Mutations in a nanobody directed at an SRPBCC domain-containing protein

The target is an SRPBCC domain-containing protein from Actinomycetes: MSSYEARLTITREGAGLTARLALPGRTAQDALGAFTEPESLRKWWPGELTADLRRGGAYRVHFAPLGQTMTGVVEAYVPDERLVFTWGWAHELELAGRYQVAVSVHDQPDGTVLELQHGPRPGAELTPREGEVEGHLEGWEYFLPRLALAV

The starting nanobody, numbered sequentially along its chain, is: QVQLQESGGGLVQAGGSLRLSCAASGRTSSIDAMGWFRQAPGKEREFVAAVSWSGGSTYNADSVKGRFTISRDNAKNTVSLQMNSLKPEDTAVYYCAAFRRPSGDFPLIPYWGQGTQVTVSS

Folding the sequences together gives this model.
């Protein structure tokens, strides 16, 4: 009840970050659905999701008002448990796939915990552009609390 | 944090004109775009127009093309929306928005104004 307040922690690890979001009163299905269901995603990440949730499938979000398109490839999907997709943008496709986002969800007795890792793909070496990782941190600090309110 | 101050709303007859203005203050050094959204009673908030800060590109919703013009004025961090040939269907609360890009590879973060009422009578 009053202990159900959402809680976010984000830590930077080199060119990556790990975010942990407590979602009281929610299920793993609710939490992962925020990344996999178009109706749920648009509530916190205001764009239109088109996704083929299988390895090699597209993971695309279009943010129509200003012409932004995130375009990624699904690397893993386990319903109600985990989603991994590569991170890319239509305006800079040559840089797509340097990063990935891995979302894991874990049921708890009175809610669920969402863990998000945004960083270099496994085995990759990359030099982030100036301010890029700081921008990833700022972005998730803004959007993840809104995910918590929307689910 | 970005604060937005809107002005220019009011009551106008169909076929008339209004000019909305919005000034941003606070953390304004990294604003990437500013624009306008509107919300009529019982409807979802909808995009009206936006202007990017670099390059000055403008974007308009189809419903207002040819009638509304967004412009960045000579002062930094201020936009105006010239609304001509107004129709009763344009009646809504108009919200200024400022968009800040945390990095080149991340979605823009919106900051919203309080809204200003525009009422178009027939």
């Amino acid at each position: 009840m009053s202990s159900y307040e959402a809680r976010l922690t984000i830590t930077r690890e080199g060119a990556g970050l790990t975010a942990r979001l407590a979602l009281p009163g929610r299920t793993a299905q609710d939490a992962l659905g925020a990344f996999t269901e178009p109706e749920s995603l648009r509530k916190w990440w205001p764009g239109e999701l088109t996704a083929d949730l299988r390895r090699g499938g597209a993971y695309r979000v279009h943010f129509a008002p200003l012409g932004q398109t995130m375009t990624g490839v699904v690397e893993a999907y386990v319903p109600d448990e985990r989603l991994v997709f590569t991170w890319g943008w239509a305006h800079e496709l040559e840089l797509a796939g340097r990063y990935q986002v891995a979302v894991s969800v874990h049921d708890q007795p009175d809610g669920t915990v969402l863990e998000l890792q945004h960083g270099p793909r496994p085995g990759a070496e990359l030099t982030p552009r100036e301010g890029e990782v700081e921008g990833h941190l700022e972005g998730w600090e803004y959007f993840l609390p809104r995910l918590a309110l929307a689910v | 944090q970005v604060q937005l101050q809107e002005s220019g709303g009011g009551l106008v007859q169909a076929g008339g004109s209004l000019r909305l203005s919005c000034a941003a203050s606070g953390r304004t050094s990294s604003i990437d775009a500013m624009g306008w959204f509107r919300q009529a009673p019982g409807k979802e908030r909808e995009f009206v127009a936006a202007v990017s800060w670099s390059g000055g590109s403008t974007y308009n919703a189809d419903s207002v093309k040819g009638r509304f013009t967004i412009s960045r004025d000579n002062a930094k961090n201020t936009v105006s929306l010239q609304m001509n040939s107004l129709k009763p269907e344009d009646t809504a609360v108009y919200y200024c928005a400022a968009f800040r890009r945390p990095s080149g590879d991340f979605p823009l973060i919106p900051y919203w104004g309080q809204g200003t009422q525009v009422t178009v009578s027939s």

All structures and binding outcomes described here are computed predictions, not measurements.

The first mutant of the nanobody has lysine in place of Pro102, glycine in place of Ser103 and glutamate in place of Ile109, all in the CDR3 loop. In the starting design, which serves as the reference, the proline lies against target Gly135, Glu138 and Gly139, the serine against Gly135, and the isoleucine against Tyr142 and Phe143. Following these mutations, the target is predicted to be bound far more weakly. No reliable pose emerges, though a charge beside aromatic rings is one plausible cost.

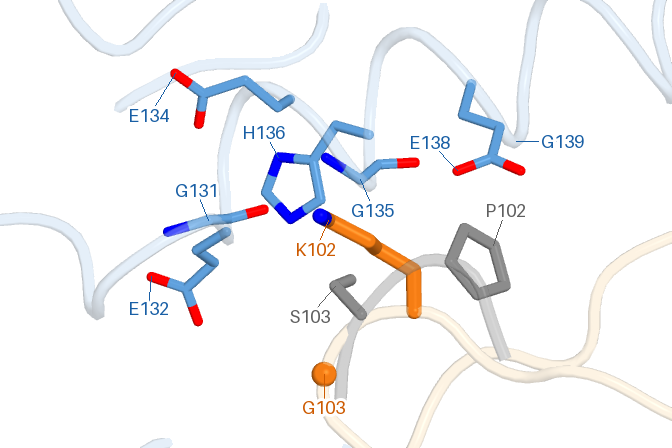
Lysine in place of Pro102 and glycine in place of Ser103 are overlaid on the reference pose near target Gly135, Glu138 and Gly139, with old side chains gray, new ones orange and target residues blue. Dashes in these pictures mark polar contacts in a single prediction; the text counts only contacts that most of the models share.

Glutamine in place of Arg101 alters a CDR3 residue that only grazes target Gln68 and His91. The predicted result is improved binding, and this mutant becomes the reference. The glutamine amide hydrogen-bonds to Gln68, and binder Tyr59 gains a bond to the backbone of target Leu66, so the benefit may come partly from a shift in how the nanobody sits.

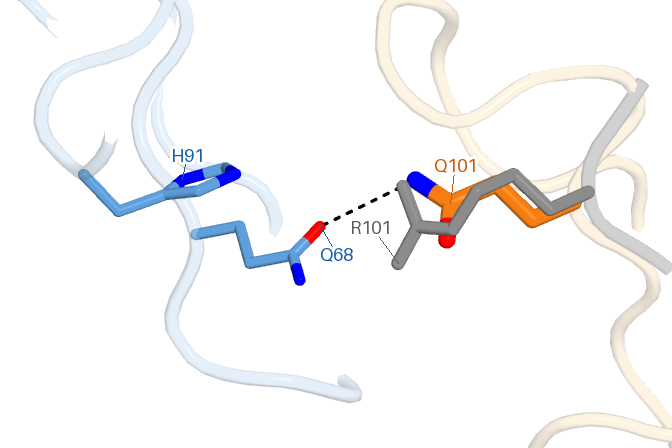
Glutamine in place of Arg101 is shown with target Gln68 and His91.

Glycine in place of Phe106 removes a CDR3 ring lodged among target Trp87, His118, His136, Gly139, Trp140 and Phe143. Upon this mutation, the complex is expected to form far less readily. The mutant cannot be placed with confidence, but glycine would presumably leave this largely aromatic pocket empty.

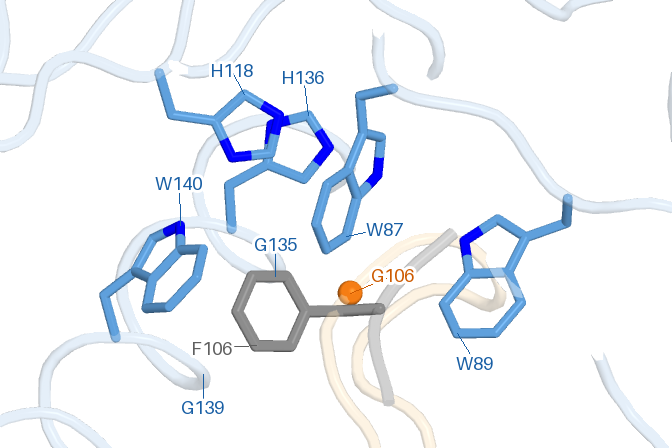
Glycine in place of Phe106 is shown with target Trp87, His118, His136 and Trp140.

The next mutant has valine in place of Ala33 in CDR1 and methionine in place of Ser103. The alanine rests on target Leu66, while the serine skims Gly131, Glu132, Gly135 and His136. Following these changes, modelled binding is much poorer than for the reference. Methionine settles against Gly131 and Glu132, but valine scarcely meets Leu66, and binder Gln101 and Pro107 lose contact with target Gln68 and Trp89, respectively. Added bulk at either site may displace CDR3.

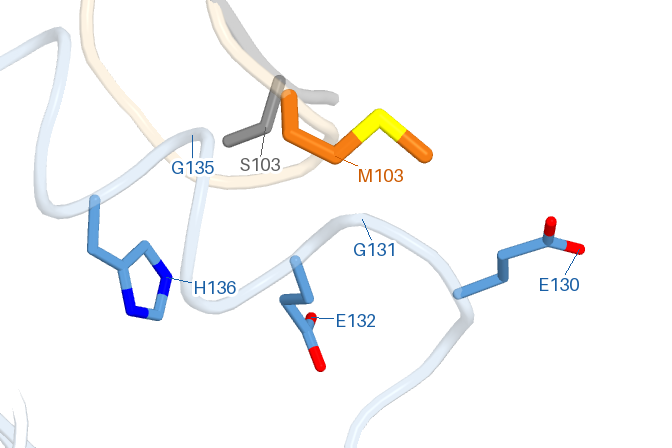
Methionine in place of Ser103 is shown with target Gly131 and Glu132.

Arginine in place of Gln101, the partner of target Gln68, is paired with serine in place of Asp105 in CDR3. The aspartate hydrogen-bonds to target His136 and, through its backbone, to Trp87 and Trp89, while lying near the like charge of Glu132. The computed outcome is much poorer binding. Arginine bonds to target His91 and serine to Arg129, but the bonds to Trp87 and His136 disappear. Removing the negative charge is apparently not enough in this combination.

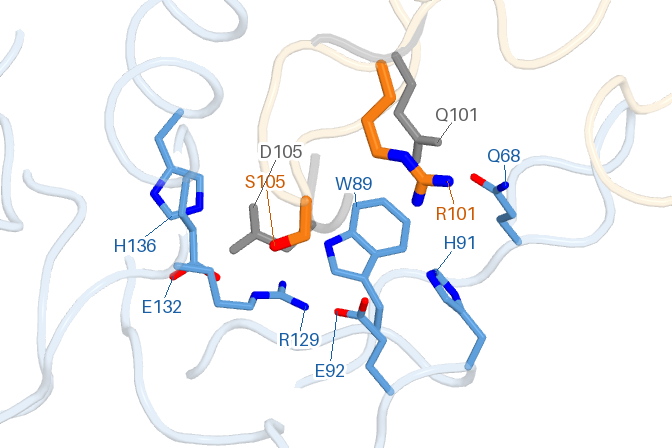
Serine in place of Asp105 and arginine in place of Gln101 are shown with target His91, Arg129 and His136.

Another mutant carries threonine in place of Pro102, tryptophan in place of Phe106 and serine in place of Pro107. In the reference, Pro102 touches target Gly135 and Glu138, Phe106 fills its pocket, and Pro107 lies against target Trp45, Phe63, Trp87 and Trp89. Upon these mutations, the complex is predicted to form much less readily. Threonine keeps Gly135 and tryptophan still occupies the pocket, but serine offers only a hydrogen bond to Trp45. Lost nonpolar packing at 107 is a likely contributor, although its effect is not isolated.

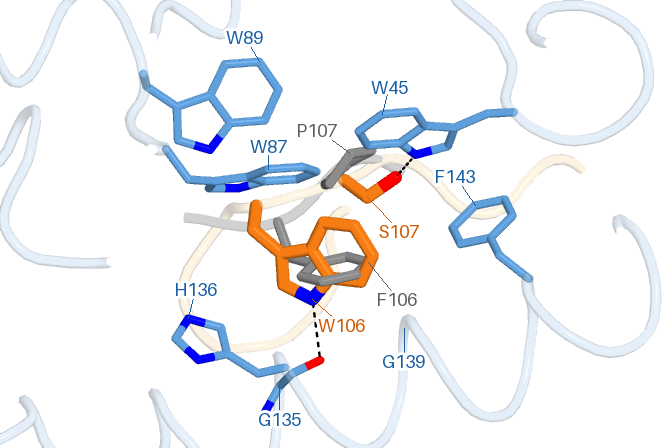
Tryptophan in place of Phe106 and serine in place of Pro107 are shown with target Trp45, Trp87 and Phe143.

Methionine in place of the pocket residue Phe106 comes with proline in place of Leu108, a CDR3 residue that touches target Leu66. Following this pair, the target is expected to be bound better, and both mutations enter the reference. Methionine retains target His136, Gly139 and Trp140, while proline reaches Pro46 and Phe63 as well as Leu66. Binder Phe99 also meets Pro46, and framework Glu44 forms a salt bridge with target Arg42, although Gln101 gives up its bond to Gln68. A flexible pocket residue and a stiffer backbone may together seat the loop better.

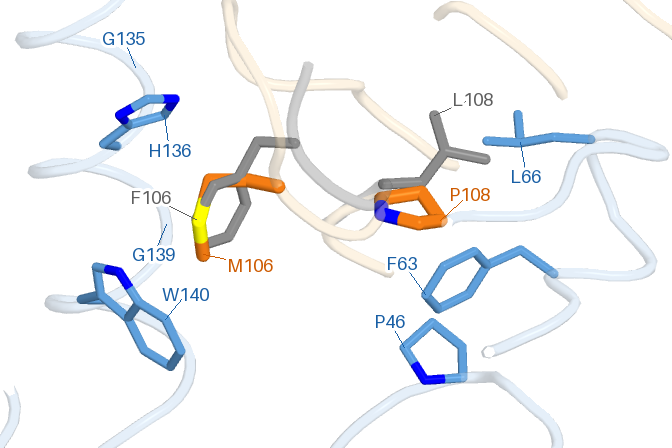
Methionine in place of Phe106 and proline in place of Leu108 are shown with target Pro46, Phe63, Leu66 and Trp140.

Tryptophan in place of Tyr59 in CDR2 is combined with glutamate in place of Asp105. The tyrosine lies on target Leu66 and Gly67 and bonds to the Leu66 backbone; the aspartate now touches target Met70 and Gly88, close to Glu92 and Glu132. The net prediction is poorer binding. Tryptophan keeps the packing but not the hydrogen bond, and glutamate bonds to the backbone of target Trp89 while still facing the same acids. The lost bond and unrelieved repulsion may both matter.

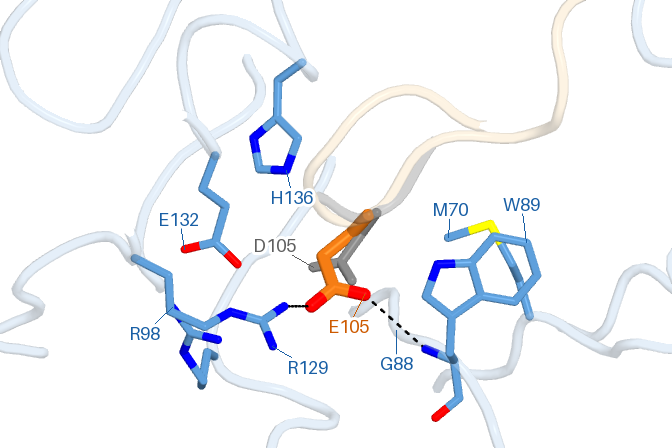
Glutamate in place of Asp105 is shown with target Trp89, Glu132 and His136.

Tryptophan in place of Phe99 enlarges a CDR3 ring that contacts target Pro46 and Pro65. Upon this change, the modelled complex forms less readily. Tryptophan keeps Pro65, but both it and binder Pro108 lose Pro46. Despite some contacts gained elsewhere, the larger ring seems to fit this spot less well.

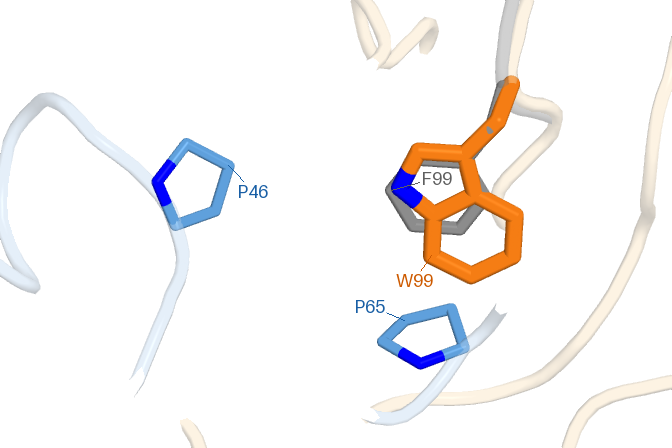
Tryptophan in place of Phe99 is shown with target Pro46 and Pro65.

The next mutant has arginine in place of Tyr59, arginine in place of Gln101 and glutamine in place of Asp105. The tyrosine bonds to the backbone of target Leu66, Gln101 only brushes target Leu66, Gln68 and Trp89, and the aspartate sits near Glu92 and Glu132. Following these mutations, the target is predicted to be bound better, and all three are carried forward. Arg59 bonds to the backbone of target Ala64 and Pro65, and Arg101 lies along Leu66 and Trp89. Gln105 hydrogen-bonds to target Glu92 and the Trp89 backbone. A neutral amide with more reach than serine plausibly turns repulsion into bonding, though the credit cannot be divided among the mutations.

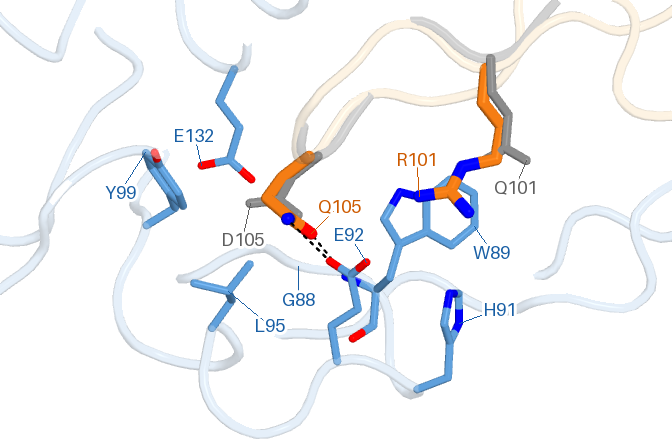
Glutamine in place of Asp105 and arginine in place of Gln101 are shown with target Trp89, Glu92 and Glu132.

Asparagine in place of Asp32 in CDR1 accompanies alanine in place of Pro107 and threonine in place of Pro110 in CDR3. The aspartate hardly reaches target Leu66, whereas Pro107 contacts target Trp45, Phe63, Met70 and Phe143, and Pro110 rests on Tyr142 and Phe143 with a backbone bond to Tyr142. The predicted result is much weaker binding. No dependable pose is found; losing the prolines may cost both aromatic packing and loop rigidity.

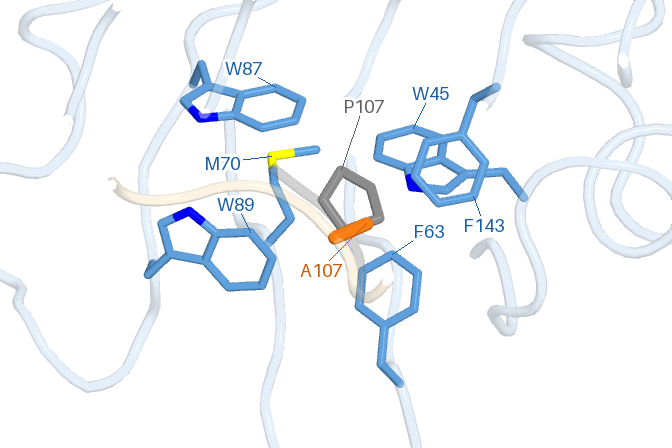
Alanine in place of Pro107 is shown with target Trp45, Phe63, Met70 and Phe143.

Proline in place of Phe99, serine in place of Arg100 and asparagine in place of Pro102 rework the early part of CDR3. The phenylalanine touches target Pro46 and Pro65, the arginine forms a salt bridge with Glu138, and the original proline meets Gly135. Upon these mutations, the complex is expected to form far less readily. Its geometry is too uncertain to assign contacts, although serine cannot supply the charge for that salt bridge.

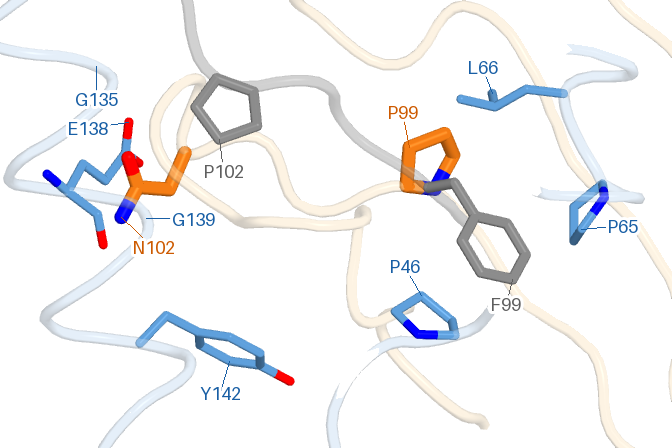
Asparagine in place of Pro102 and proline in place of Phe99 are overlaid on the reference pose near target Pro46, Pro65 and Gly135.

A further mutant has glycine in place of Asp32, threonine in place of Arg100 and phenylalanine in place of Gly104 in CDR3. The old residues respectively graze target Leu66, pair with Glu138 and make a backbone bond to Trp89. Following these changes, computed binding falls far below that of the reference. Position 32 stays peripheral, and threonine finds no lasting partner. Phenylalanine keeps the backbone bond and presses on target Gly131, Glu132, Gly135 and His136, while binder Arg101 and Pro102 lose their former contacts. The missing salt bridge, a rearranged loop or both could be responsible.

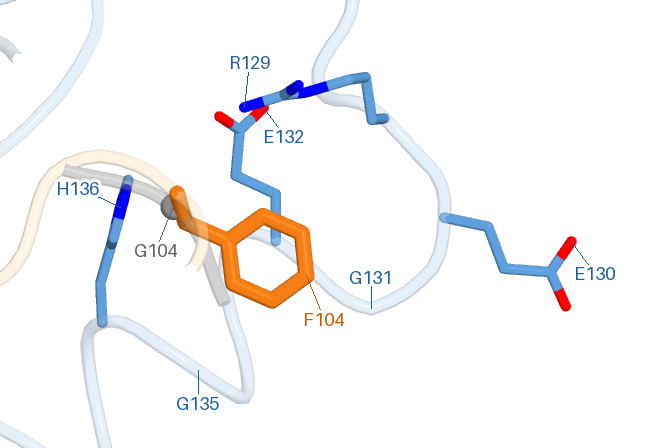
Phenylalanine in place of Gly104 is shown with target Gly131, Glu132, Gly135 and His136.

Alanine in place of Ser103, which skims the target helix around Glu132, is paired with glutamate in place of Pro107, which sits among target Trp45, Phe63, Met70 and Phe143. The modelled outcome is much poorer binding. Alanine touches target Gly131, and glutamate bonds to Trp45 while remaining surrounded by aromatic rings. Burying a carboxylate there probably costs more than the bond returns.

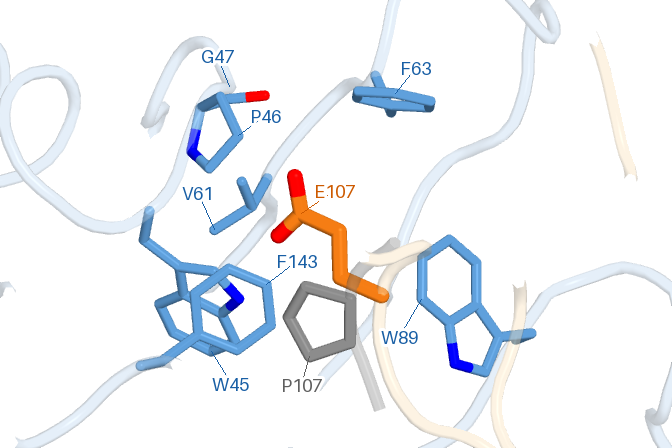
Glutamate in place of Pro107 is shown with target Trp45, Phe63, Trp89 and Phe143.

Tyrosine in place of Pro108 changes a residue resting on target Phe63 and Leu66. Upon this mutation, the complex is predicted to form less readily. Tyrosine keeps those contacts, adds target Trp89 and bonds to Gln68, but binder Glu44, Arg59 and Phe99 lose their links to target Arg42, Pro65 and Pro46, respectively. The local gain appears to come at the expense of the wider fit.

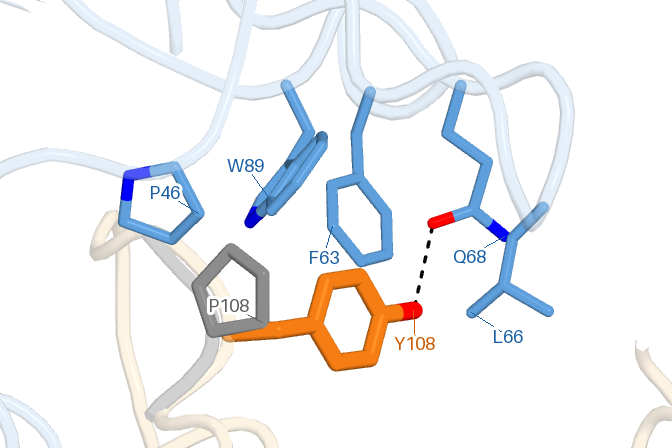
Tyrosine in place of Pro108 is shown with target Phe63, Leu66, Gln68 and Trp89.

Threonine in place of Arg101 shortens a side chain lying along target Leu66 and Trp89. Following this mutation, the target is expected to be bound about as well as by the reference, which is retained. Threonine still touches Trp89, suggesting that neither length nor positive charge is essential here in this background.

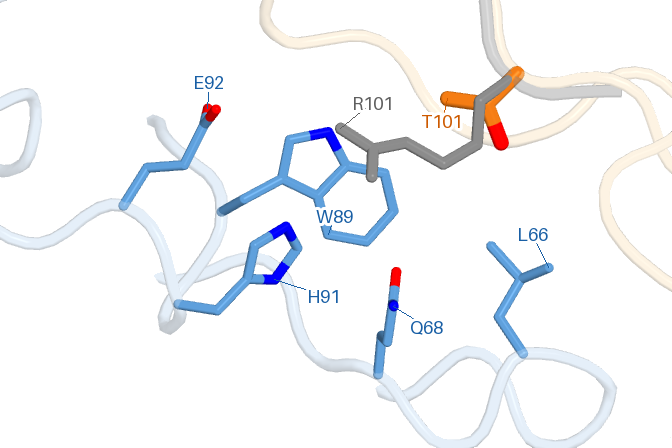
Threonine in place of Arg101 is shown with target Leu66 and Trp89.

Serine in place of Gly104 is combined with leucine in place of Pro107. The glycine backbone bonds to target Trp89, and the proline contacts Trp45, Phe63, Met70 and Phe143. The net prediction is poorer binding. Serine keeps the backbone bond and adds a hydrogen bond to target Glu132, while leucine gains Pro46, Val61, Trp87 and Trp89 but leaves Phe63 and Phe143. Nonpolar character alone may not replace the loop shape that glycine and proline allow.

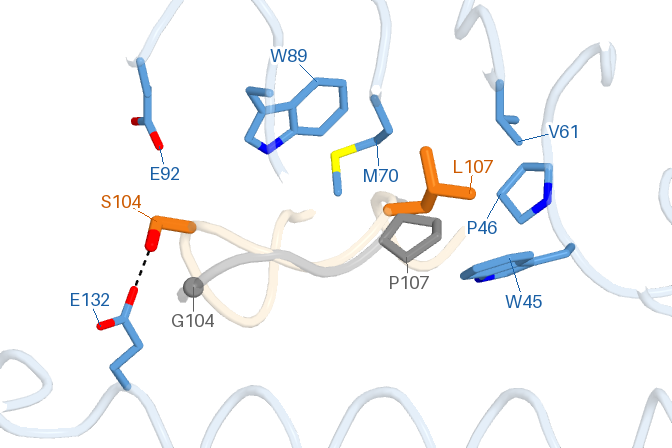
Leucine in place of Pro107 and serine in place of Gly104 are shown with target Trp45, Met70, Trp89 and Glu132.

The best design overall has arginine in place of Tyr59, glutamine in place of Asp105, methionine in place of Phe106 and proline in place of Leu108, with position 101 back at its original arginine. It is predicted to bind far better than the starting nanobody, through a confidently modelled interface. Its sequence is: QVQLQESGGGLVQAGGSLRLSCAASGRTSSIDAMGWFRQAPGKEREFVAAVSWSGGSTRNADSVKGRFTISRDNAKNTVSLQMNSLKPEDTAVYYCAAFRRPSGQMPPIPYWGQGTQVTVSS

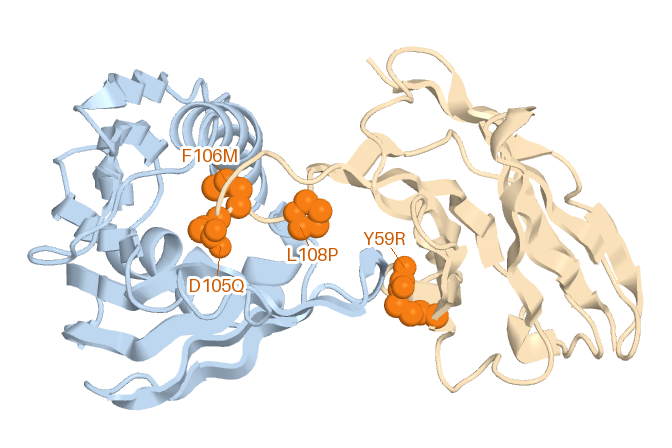
The whole final complex is shown with the target pale blue, the binder pale orange and the side chains that differ from the start as orange spheres.

The predictions favor a binder whose CDR3 presents compact nonpolar side chains to the target's aromatic surface. Binder Met106 fills the pocket at target His136, Gly139 and Trp140, Pro107 and Pro108 cover the patch around Trp45, Phe63 and Leu66, and Ile109 and Pro110 lie on Tyr142 and Phe143. Binder Phe37, Phe47, Ala50 and Phe99 gather around target Pro65. Among the polar positions, the favored design has Arg100 opposite target Glu138, Glu44 opposite target Arg42, a hydrogen-bond donor to the target backbone at 59, and a long neutral amide at 105 near target Glu92. Position 104 stays glycine, while 101 accepts either arginine or threonine.

Single mutations argue against emptying the pocket at 106 or placing larger rings at 99 and 108. With less certainty, because the mutations come in groups, the predictions also disfavor acidic residues at 105, 107 and 109, loss of the arginine at 100, and replacement of the prolines at 102, 107 and 110.